# Side-chain replacements in a nanobody against RegA

A leucine on a surface loop, flanked by a valine and an aspartate, is the landmark of this site on photosynthetic apparatus regulatory protein RegA from Fundidesulfovibrio. Beside that loop lies a helix carrying a tyrosine and acidic side chains.

RegA sequence: MQQEPIELLVVDDETPVRLSLAAYLEDEGFRVRTAESAEQAISSATEHPPVLAVVDLRLPGMDGASLILELAKRLPGMKFLIHTGSTKFSLSDDLKSAGLDDSQVFFKPVLDMGDMAAKILQLVQGPTR

Starting nanobody: QVQLVETGGGSVQAGDSLTLSCAASERIDSFDTLGWYRQVPGKEREPVAALYVKFNITNYADSVEGRFTISRDNAKNTMYLRMSSLKPEDTAVYYCAAGEILRRGRSKIYWGQGTQVTVSS

Here is the predicted structure of the unmutated complex.
């Protein structure tokens, strides 16, 4: 159809991870931009706000949790997913207060991209039946 | 029906290496993703390694990065997990998996039967 694709931002400093995730989400029909640092992500999102960002928590400089909080402040209504390689991660009170819940946390590597894509659609468009 | 069959599990000592194989009943390059999961009894299955076929890009869980390598041999319809510097916490049942993207938040994942890896200290 001729609807505009949902625009996403993928933030990860590891080039293979960033590129593979971006390629996957494009195959799902999203339009994907990438950033390799929190600073790049802020600049990119401020210039052209995406509807959702997928954020790795381990970033050089400003970490991914701080990035999410900063973007949520600057761009109200933006949605987030966390993409982390740490299986011991749990959401902080700050992130929960910003509106994130456990269903928005995805552990690396993601093999079932349908689950991630379905969550993105739910967050951006709401539940479908 | 897509069938995936793991081989190569076993018991080893900490510091050893082990290579798992996963033979597929269809062309392995026809899938969108290839990968390995593992499961410790009483815990949820967790991802270990993935290979994204379109660009031949690999990705790993933090706990295994630098020690494990996923690869494939298209001619043999087989994917591999080379595990080195094994630790007792790597003890688990390992499952190979292959995925197809069906779009609109849908995908289909095919699983192997699993193979036990046990690492003694």
């Amino acid at each position: 159809m001729q609807q505009e694709p949902i625009e996403l931002l993928v933030v990860d400093d590891e080039t293979p991870v960033r590129l593979s995730l971006a390629a996957y989400l494009e195959d799902e029909g999203f339009r994907v931009r990438t950033a390799e640092s929190a600073e790049q992500a802020i600049s990119s999102a401020t210039e052209h706000p995406p509807v959702l960002a997928v954020v790795d928590l381990r970033l050089p400089g400003m970490d991914g949790a701080s990035l999410i909080l900063e973007l949520a402040k600057r761009l109200p209504g933006m949605k987030f997913l966390i993409h982390t390689g740490s299986t011991k991660f749990s959401l902080s009170d700050d992130l929960k207060s910003a509106g994130l819940d456990d269903s928005q946390v995805f552990f690396k590597p993601v093999l079932d991209m349908g689950d991630m894509a379905a969550k993105i659609l739910q967050l951006v468009q709401g539940p479908t039946r | 029906q897509v069938q995936l069959v793991e081989t190569g599990g076993g018991s080893v000592q900490a510091g050893d290496s082990l290579t798992l194989s996963c033979a597929a009943s269809e062309r392995i390059d026809s899938f969108d993703t290839l990968g390995w999961y593992r499961q410790v009894p009483g815990k949820e299955r967790e991802p270990v390694a993935a290979l994204y076929v379109k660009f031949n890009i690999t990705n790993y869980a933090d706990s295994v990065e630098g020690r494990f390598t996923i690869s494939r041999d298209n001619a043999k319809n087989t994917m591999y997990l080379r595990m080195s510097s094994l630790k007792p916490e790597d003890t688990a049942v390992y499952y190979c998996a292959a995925g197809e993207i069906l779009r609109r938040g849908r995908s289909k994942i095919y699983w192997g039967q699993g193979t036990q890896v046990t690492v003694s200290s």

The complexes described here were modeled, and every binding outcome is a prediction drawn from them rather than a measurement. Numbering is sequential along each chain and follows no antibody scheme.

In the starting design, the nanobody's framework lay against RegA's K108, P109 and L111. CDR2 ran along the target helix from P16 to D27, while CDR3 reached Y24, E28 and D112. Each mutant was built on the running best and compared with it.

## N59E/G105S

Pairing N59E in CDR2 with G105S in CDR3 gave a poorer predicted binder. N59 had rested against target V17 and P109, and the backbone of G105 had hydrogen-bonded to target E28. The mutant could not be placed reliably on RegA, so its contacts explain nothing and neither replacement can be singled out. The starting design stayed in place.

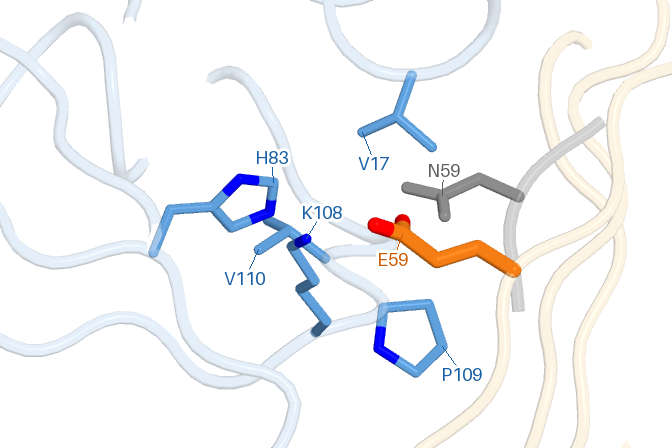
N59E near RegA V17, K108 and P109, with the old side chain in gray, the new one in orange and target residues in blue. These views use one predicted model apiece and draw its polar contacts as dashes; the text goes by what most predictions agree on, which may be fewer bonds.

## I57V

With I57V in CDR2, predicted affinity rose. Isoleucine had touched both P16 and S20 on the target helix, whereas valine, a carbon shorter, kept only P16. Binder F55 picked up S20 and binder I101 reached target M113, although binder T33 lost target Y24. Trimming the side chain while keeping it hydrophobic may have let its neighbors settle more comfortably. This mutant became the running best.

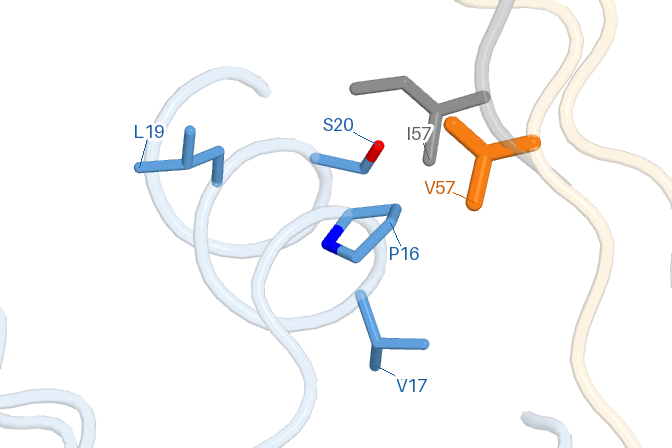
I57V beside target P16, V17, L19 and S20.

## L34N/F55Y

The combination of L34N in CDR1 and F55Y in CDR2 was predicted to be neutral. Position 34 only grazed target L111 with either side chain. Y55 preserved the ring's contacts with target S20 and A23 and added hydrogen bonds to D27 and the backbone of Y24.

Elsewhere, CDR3 gained some packing, but binder A50 left target L111, and the hydrogen bonds from binder D62 to target S86 and from binder G105 to target E28 disappeared. Gains and losses may have canceled. Neither replacement was kept.

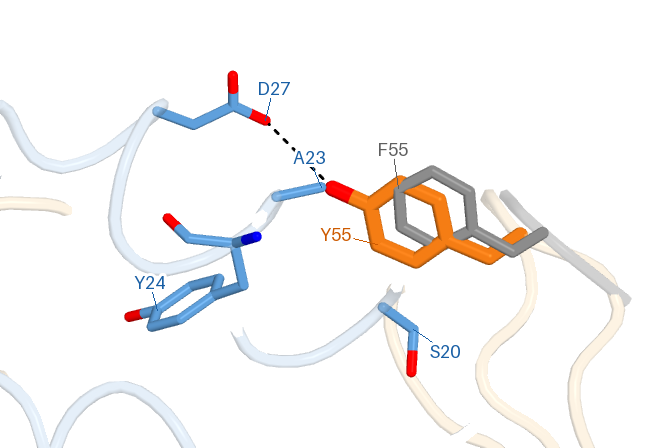
F55Y with target S20, A23, Y24 and D27.

## T33S

Predicted affinity was essentially unchanged by T33S in CDR1. Like threonine, serine hydrogen-bonded to the backbone of target L111, and it also lay against that residue. Binder I109 gained contact with L111 as binder A50 lost it, and binder I101 let go of target M113. Removing the methyl while retaining the hydroxyl seemed only to reshuffle the packing, and the running best kept T33.

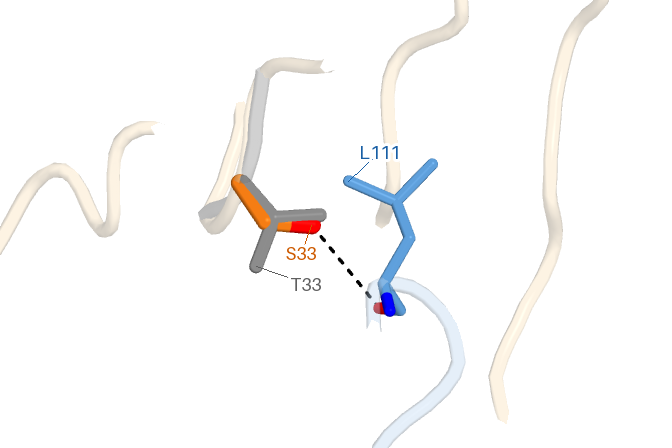
T33S next to target L111.

## R103Y

R103Y in CDR3 made the nanobody less likely to bind, by the model. Arginine had leaned on target D27, in an acidic patch that suits a positive side chain, while tyrosine found no lasting partner. The backbone hydrogen bond from binder R104 to target E28 also went, as did the contact between binder I101 and target M113. The ring apparently unsettled the surrounding loop, and it was dropped.

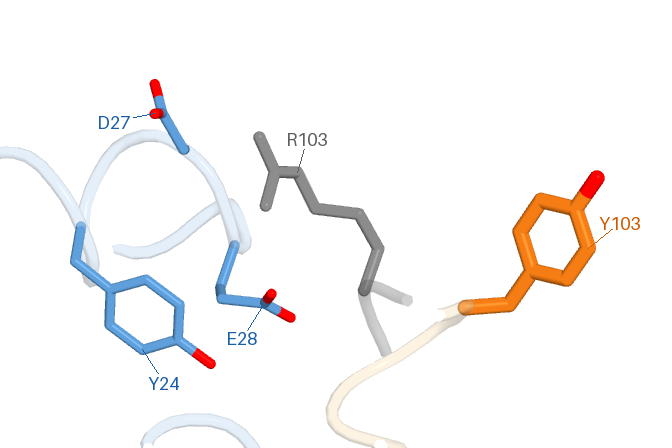
R103Y near target Y24, D27 and E28.

## I101Y/R103G

The CDR3 mutant I101Y/R103G was expected to be a stronger binder. Y101 sat against target Y24 and M113, as isoleucine had, while G103 gave up arginine's contact with D27 and merely brushed E28.

An aromatic ring offers a broad face to tyrosine and methionine, and glycine allows a loop to turn in ways other residues resist. Either could have helped, but the credit cannot be divided because they arrived together. Both joined I57V in the running best.

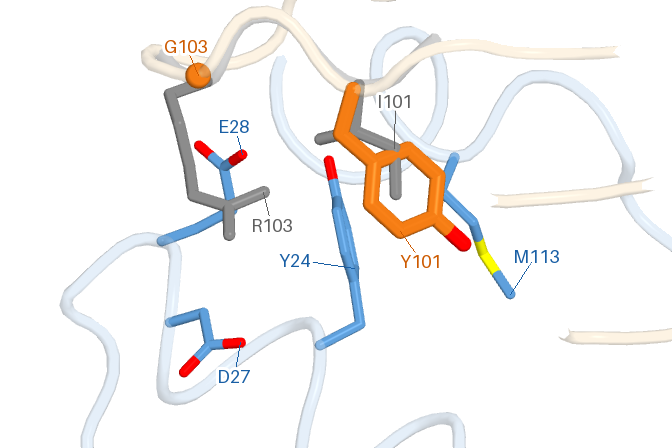
I101Y and R103G with target Y24, D27, E28 and M113.

## Y52L/R104S

Predicted affinity fell sharply with Y52L in CDR2 and R104S in CDR3. Y52 had hydrogen-bonded to the backbone of target V110 and pressed against M113. Leucine, shorter and without a hydroxyl, did neither and only skimmed S20. S104 lost the backbone hydrogen bond to target E28, and binder V57 lost a contact it had by then formed with target V17. Since both replacements removed interactions, this rejected mutant could not show which cost more.

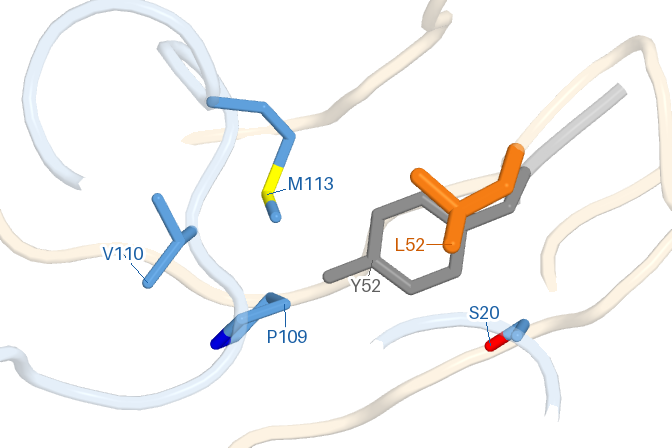
Y52L among target S20, P109, V110 and M113.

## G103N

G103N in CDR3 was predicted to be deleterious. Glycine had hardly met target E28, and asparagine made no stable contact at all. Next door, binder R104 lost its backbone hydrogen bond to E28, just as it had with tyrosine at 103. Arginine and glycine both allowed that bond, which suggests an effect on loop shape rather than a simple size limit. G103 was retained.

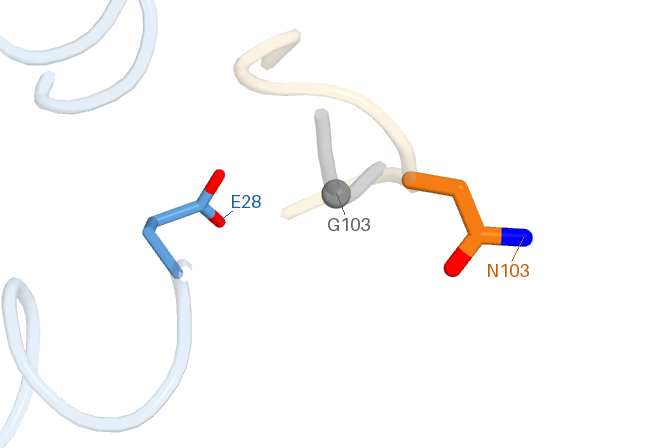
G103N beside target E28.

## I109L

The CDR3 replacement I109L left the nanobody about as likely to bind, by the model. Both isomers lay against target L111 and D112, so the position of the branch seemed to matter little here. Binder V57 slipped off target V17 without an evident penalty. The running best did not change.

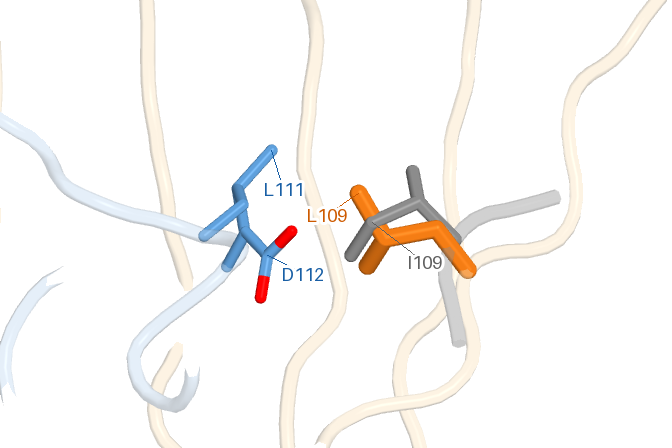
I109L with target L111 and D112.

## T33L

T33L in CDR1 produced a far poorer predicted binder. Leucine traded threonine's hydrogen bond to the backbone of target L111 for packing against that residue, and binder Y52 lost contact with target M113. Setting one leucine against another looks attractive, but the larger side chain may have crowded this part of the interface. It was not carried forward.

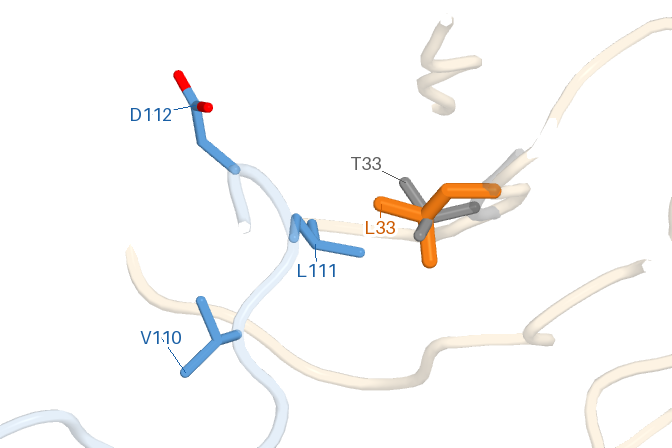
T33L facing target V110, L111 and D112.

## N59M

N59M in CDR2 made no appreciable difference to predicted affinity. Methionine kept asparagine's contacts with target V17 and P109 and extended to K108, while binder V57 lost V17. The position evidently had room for a longer, nonpolar side chain but gained nothing overall from it, so N59 stayed.

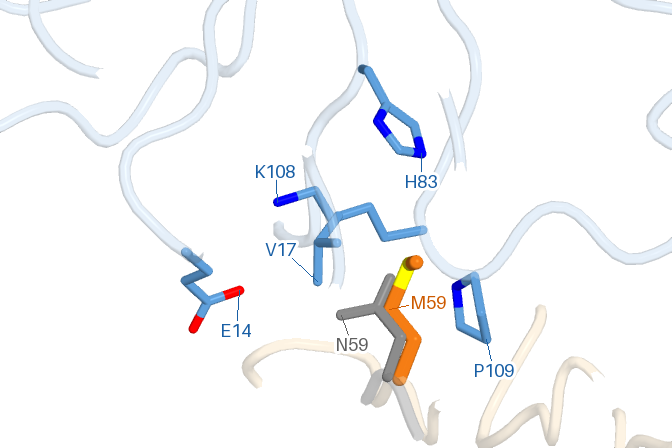
N59M near target V17, K108 and P109.

## R104I

With R104I in CDR3, the nanobody was expected to be a much weaker binder. Isoleucine made new packing against target E28, A117, A118 and L121, and binder T33 added packing against L111. However, the backbone hydrogen bonds to E28 vanished at both binder positions 104 and 105.

A beta-branched residue may have forced the loop out of the shape those bonds required, and removing a positive charge near an acidic patch could have added to the cost. R104 was kept.

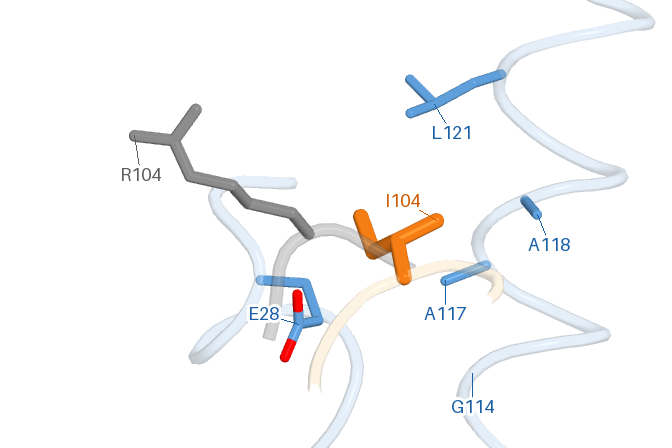
R104I with target E28, A117, A118 and L121.

## Y52D/G105L

Together, Y52D in CDR2 and G105L in CDR3 were predicted to be strongly deleterious. Aspartate hydrogen-bonded to target S20 but abandoned tyrosine's interactions with V110 and M113. L105 retained the backbone bond to target E28 and added packing against E28, A117 and L121. The visible losses were at position 52, though that did not clear the leucine of blame. The pair was discarded.

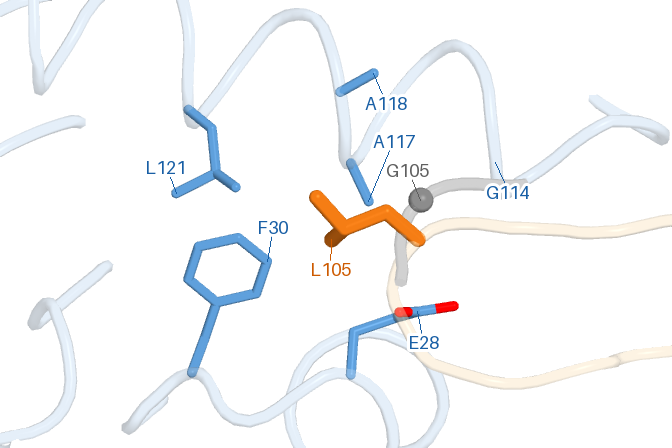
G105L near target E28, F30, A117 and L121.

## Y52R

Y52R in CDR2 lowered predicted affinity. Arginine made only glancing contact with target S20, L21 and Y24, reproducing neither the hydrogen bond to V110 nor the packing against M113. Binder V57 also lost target V17, and framework E65 lost its salt bridge to target R58. Length and hydrogen-bond donors were apparently no substitute for a rigid ring with a hydroxyl at its tip, and Y52 remained.

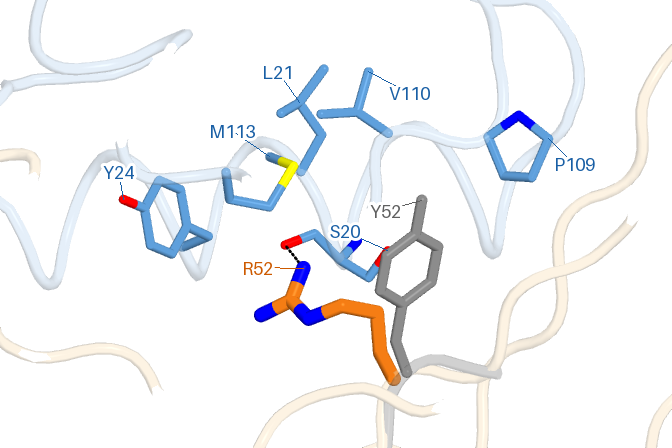
Y52R among target S20, L21, Y24, V110 and M113.

## Y52D

On its own, Y52D made the nanobody far less likely to bind, by the model. Aspartate held no consistent contact with RegA, and binder V57 again lost target V17. A short carboxylate is poorly suited to filling a ring's place beside valine and methionine. This replacement was therefore enough for a large predicted loss without G105L, and it was set aside.

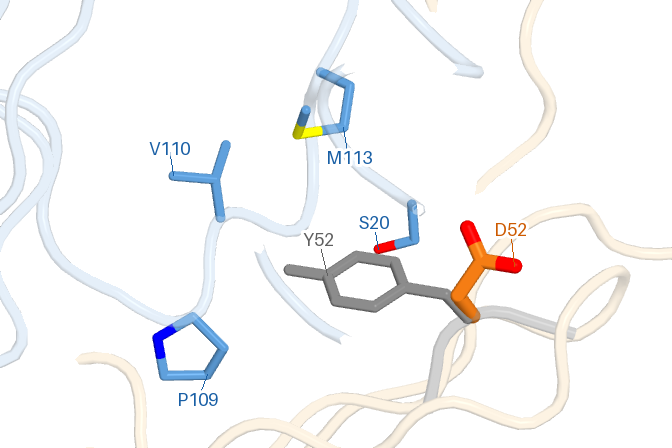
Y52D with target S20, P109, V110 and M113.

## T33A

T33A in CDR1 gave a far better predicted binder. Alanine surrendered the hydrogen bond to the backbone of target L111 and scarcely reached that residue. Binder Y101 now hydrogen-bonded to the L111 backbone instead, and binder Y52 gained packing against target V110.

A plausible reading is that alanine made way for the tyrosines. That fits the other variants, since threonine and serine engaged the L111 backbone themselves and leucine put bulk beside it. T33A entered the running best.

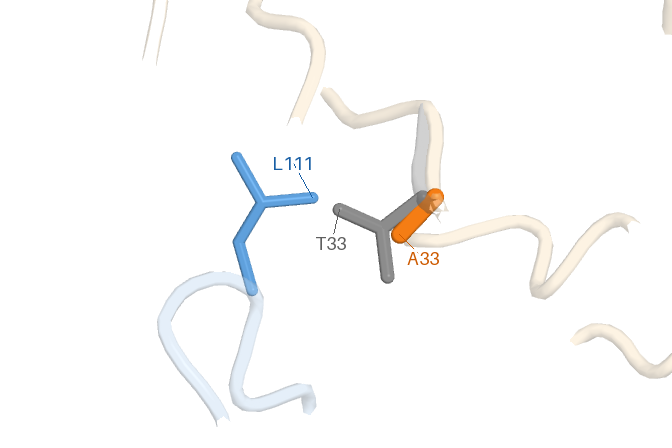
T33A beside target L111.

## Y101N

The CDR3 mutant Y101N was expected to bind more weakly. Asparagine still touched target Y24 but reached neither M113 nor the L111 backbone. Binder Y52 also lost its packing against target V110, and binder S107 its hydrogen bond to target D112. Tyrosine's length seemed necessary to span the gap from helix to loop, and Y101 was retained.

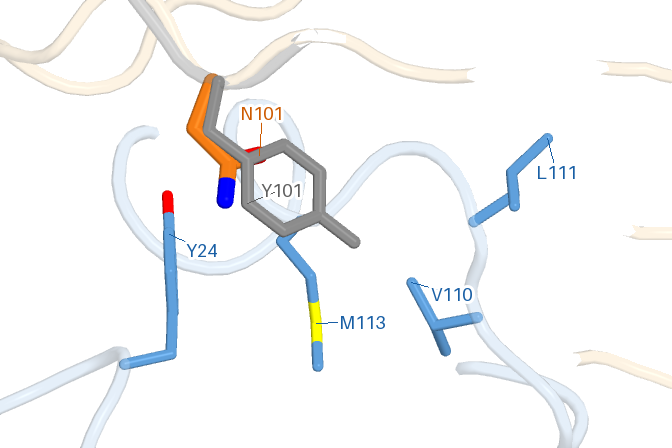
Y101N with target Y24, V110, L111 and M113.

## S107R

Predicted affinity dropped steeply with S107R in CDR3. Serine had hydrogen-bonded to target D112 and the backbone of G114. Arginine formed a salt bridge with D112 and lay along D112, G114 and D115, but the G114 hydrogen bond was gone. Farther away, binder P47 lost target T87 and binder Y52 lost its packing against V110. Although the charges matched, the long side chain may have shifted the nanobody's seating. S107 stayed.

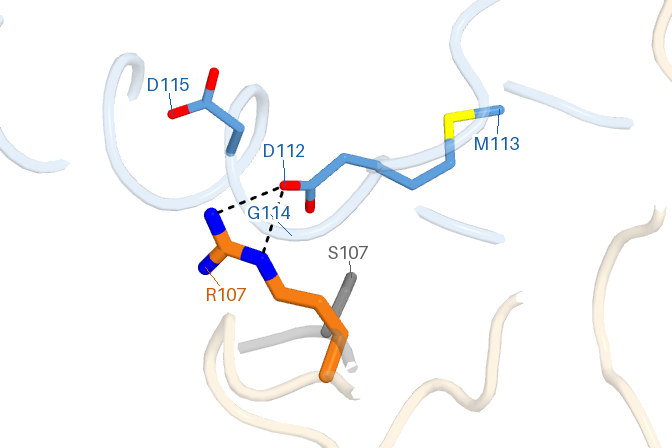
S107R near target D112, M113, G114 and D115.

## The final design and what RegA wants

The best design overall carried T33A/I57V/I101Y/R103G. It was a far better predicted binder than the starting nanobody, and its interface was modeled with confidence.

Final sequence: QVQLVETGGGSVQAGDSLTLSCAASERIDSFDALGWYRQVPGKEREPVAALYVKFNVTNYADSVEGRFTISRDNAKNTMYLRMSSLKPEDTAVYYCAAGEYLGRGRSKIYWGQGTQVTVSS

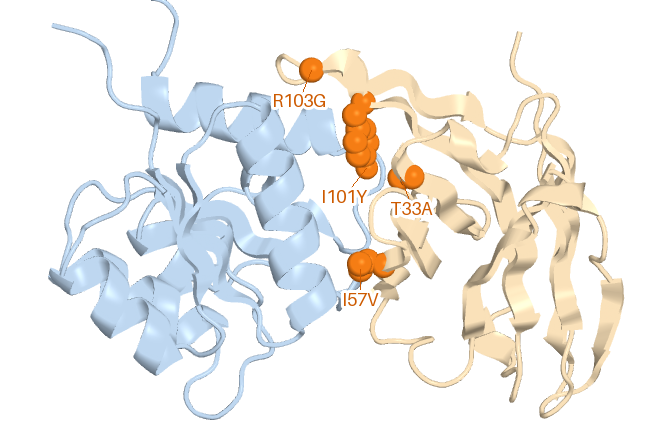
The final complex, with RegA in pale blue, the nanobody in pale orange and the replacements T33A/I57V/I101Y/R103G as orange spheres.

The predictions favored tyrosines at binder positions 52 and 101. Both packed against target M113, and they hydrogen-bonded to the backbones of V110 and L111, respectively. Small side chains were preferred around them: alanine at 33, valine at 57 against the target helix, and serine at 107 for D112 and G114. The favored CDR3 carried G103, R104 and G105, with the backbone of the latter two engaging target E28.

The unchanged framework supplied further contacts, with Y37 against target L111, P47 against F107 to P109, and D62 and E65 paired with R58. Binder positions 59 and 109 tolerated methionine and leucine, respectively, without predicted gain.

The predictions argued against replacing either key tyrosine, adding bulk at 33 or 107, and placing tyrosine or asparagine at 103 or isoleucine at 104. On this surface, they favored keeping the existing fit and its backbone hydrogen bonds over trading them for extra hydrophobic contact or a new salt bridge.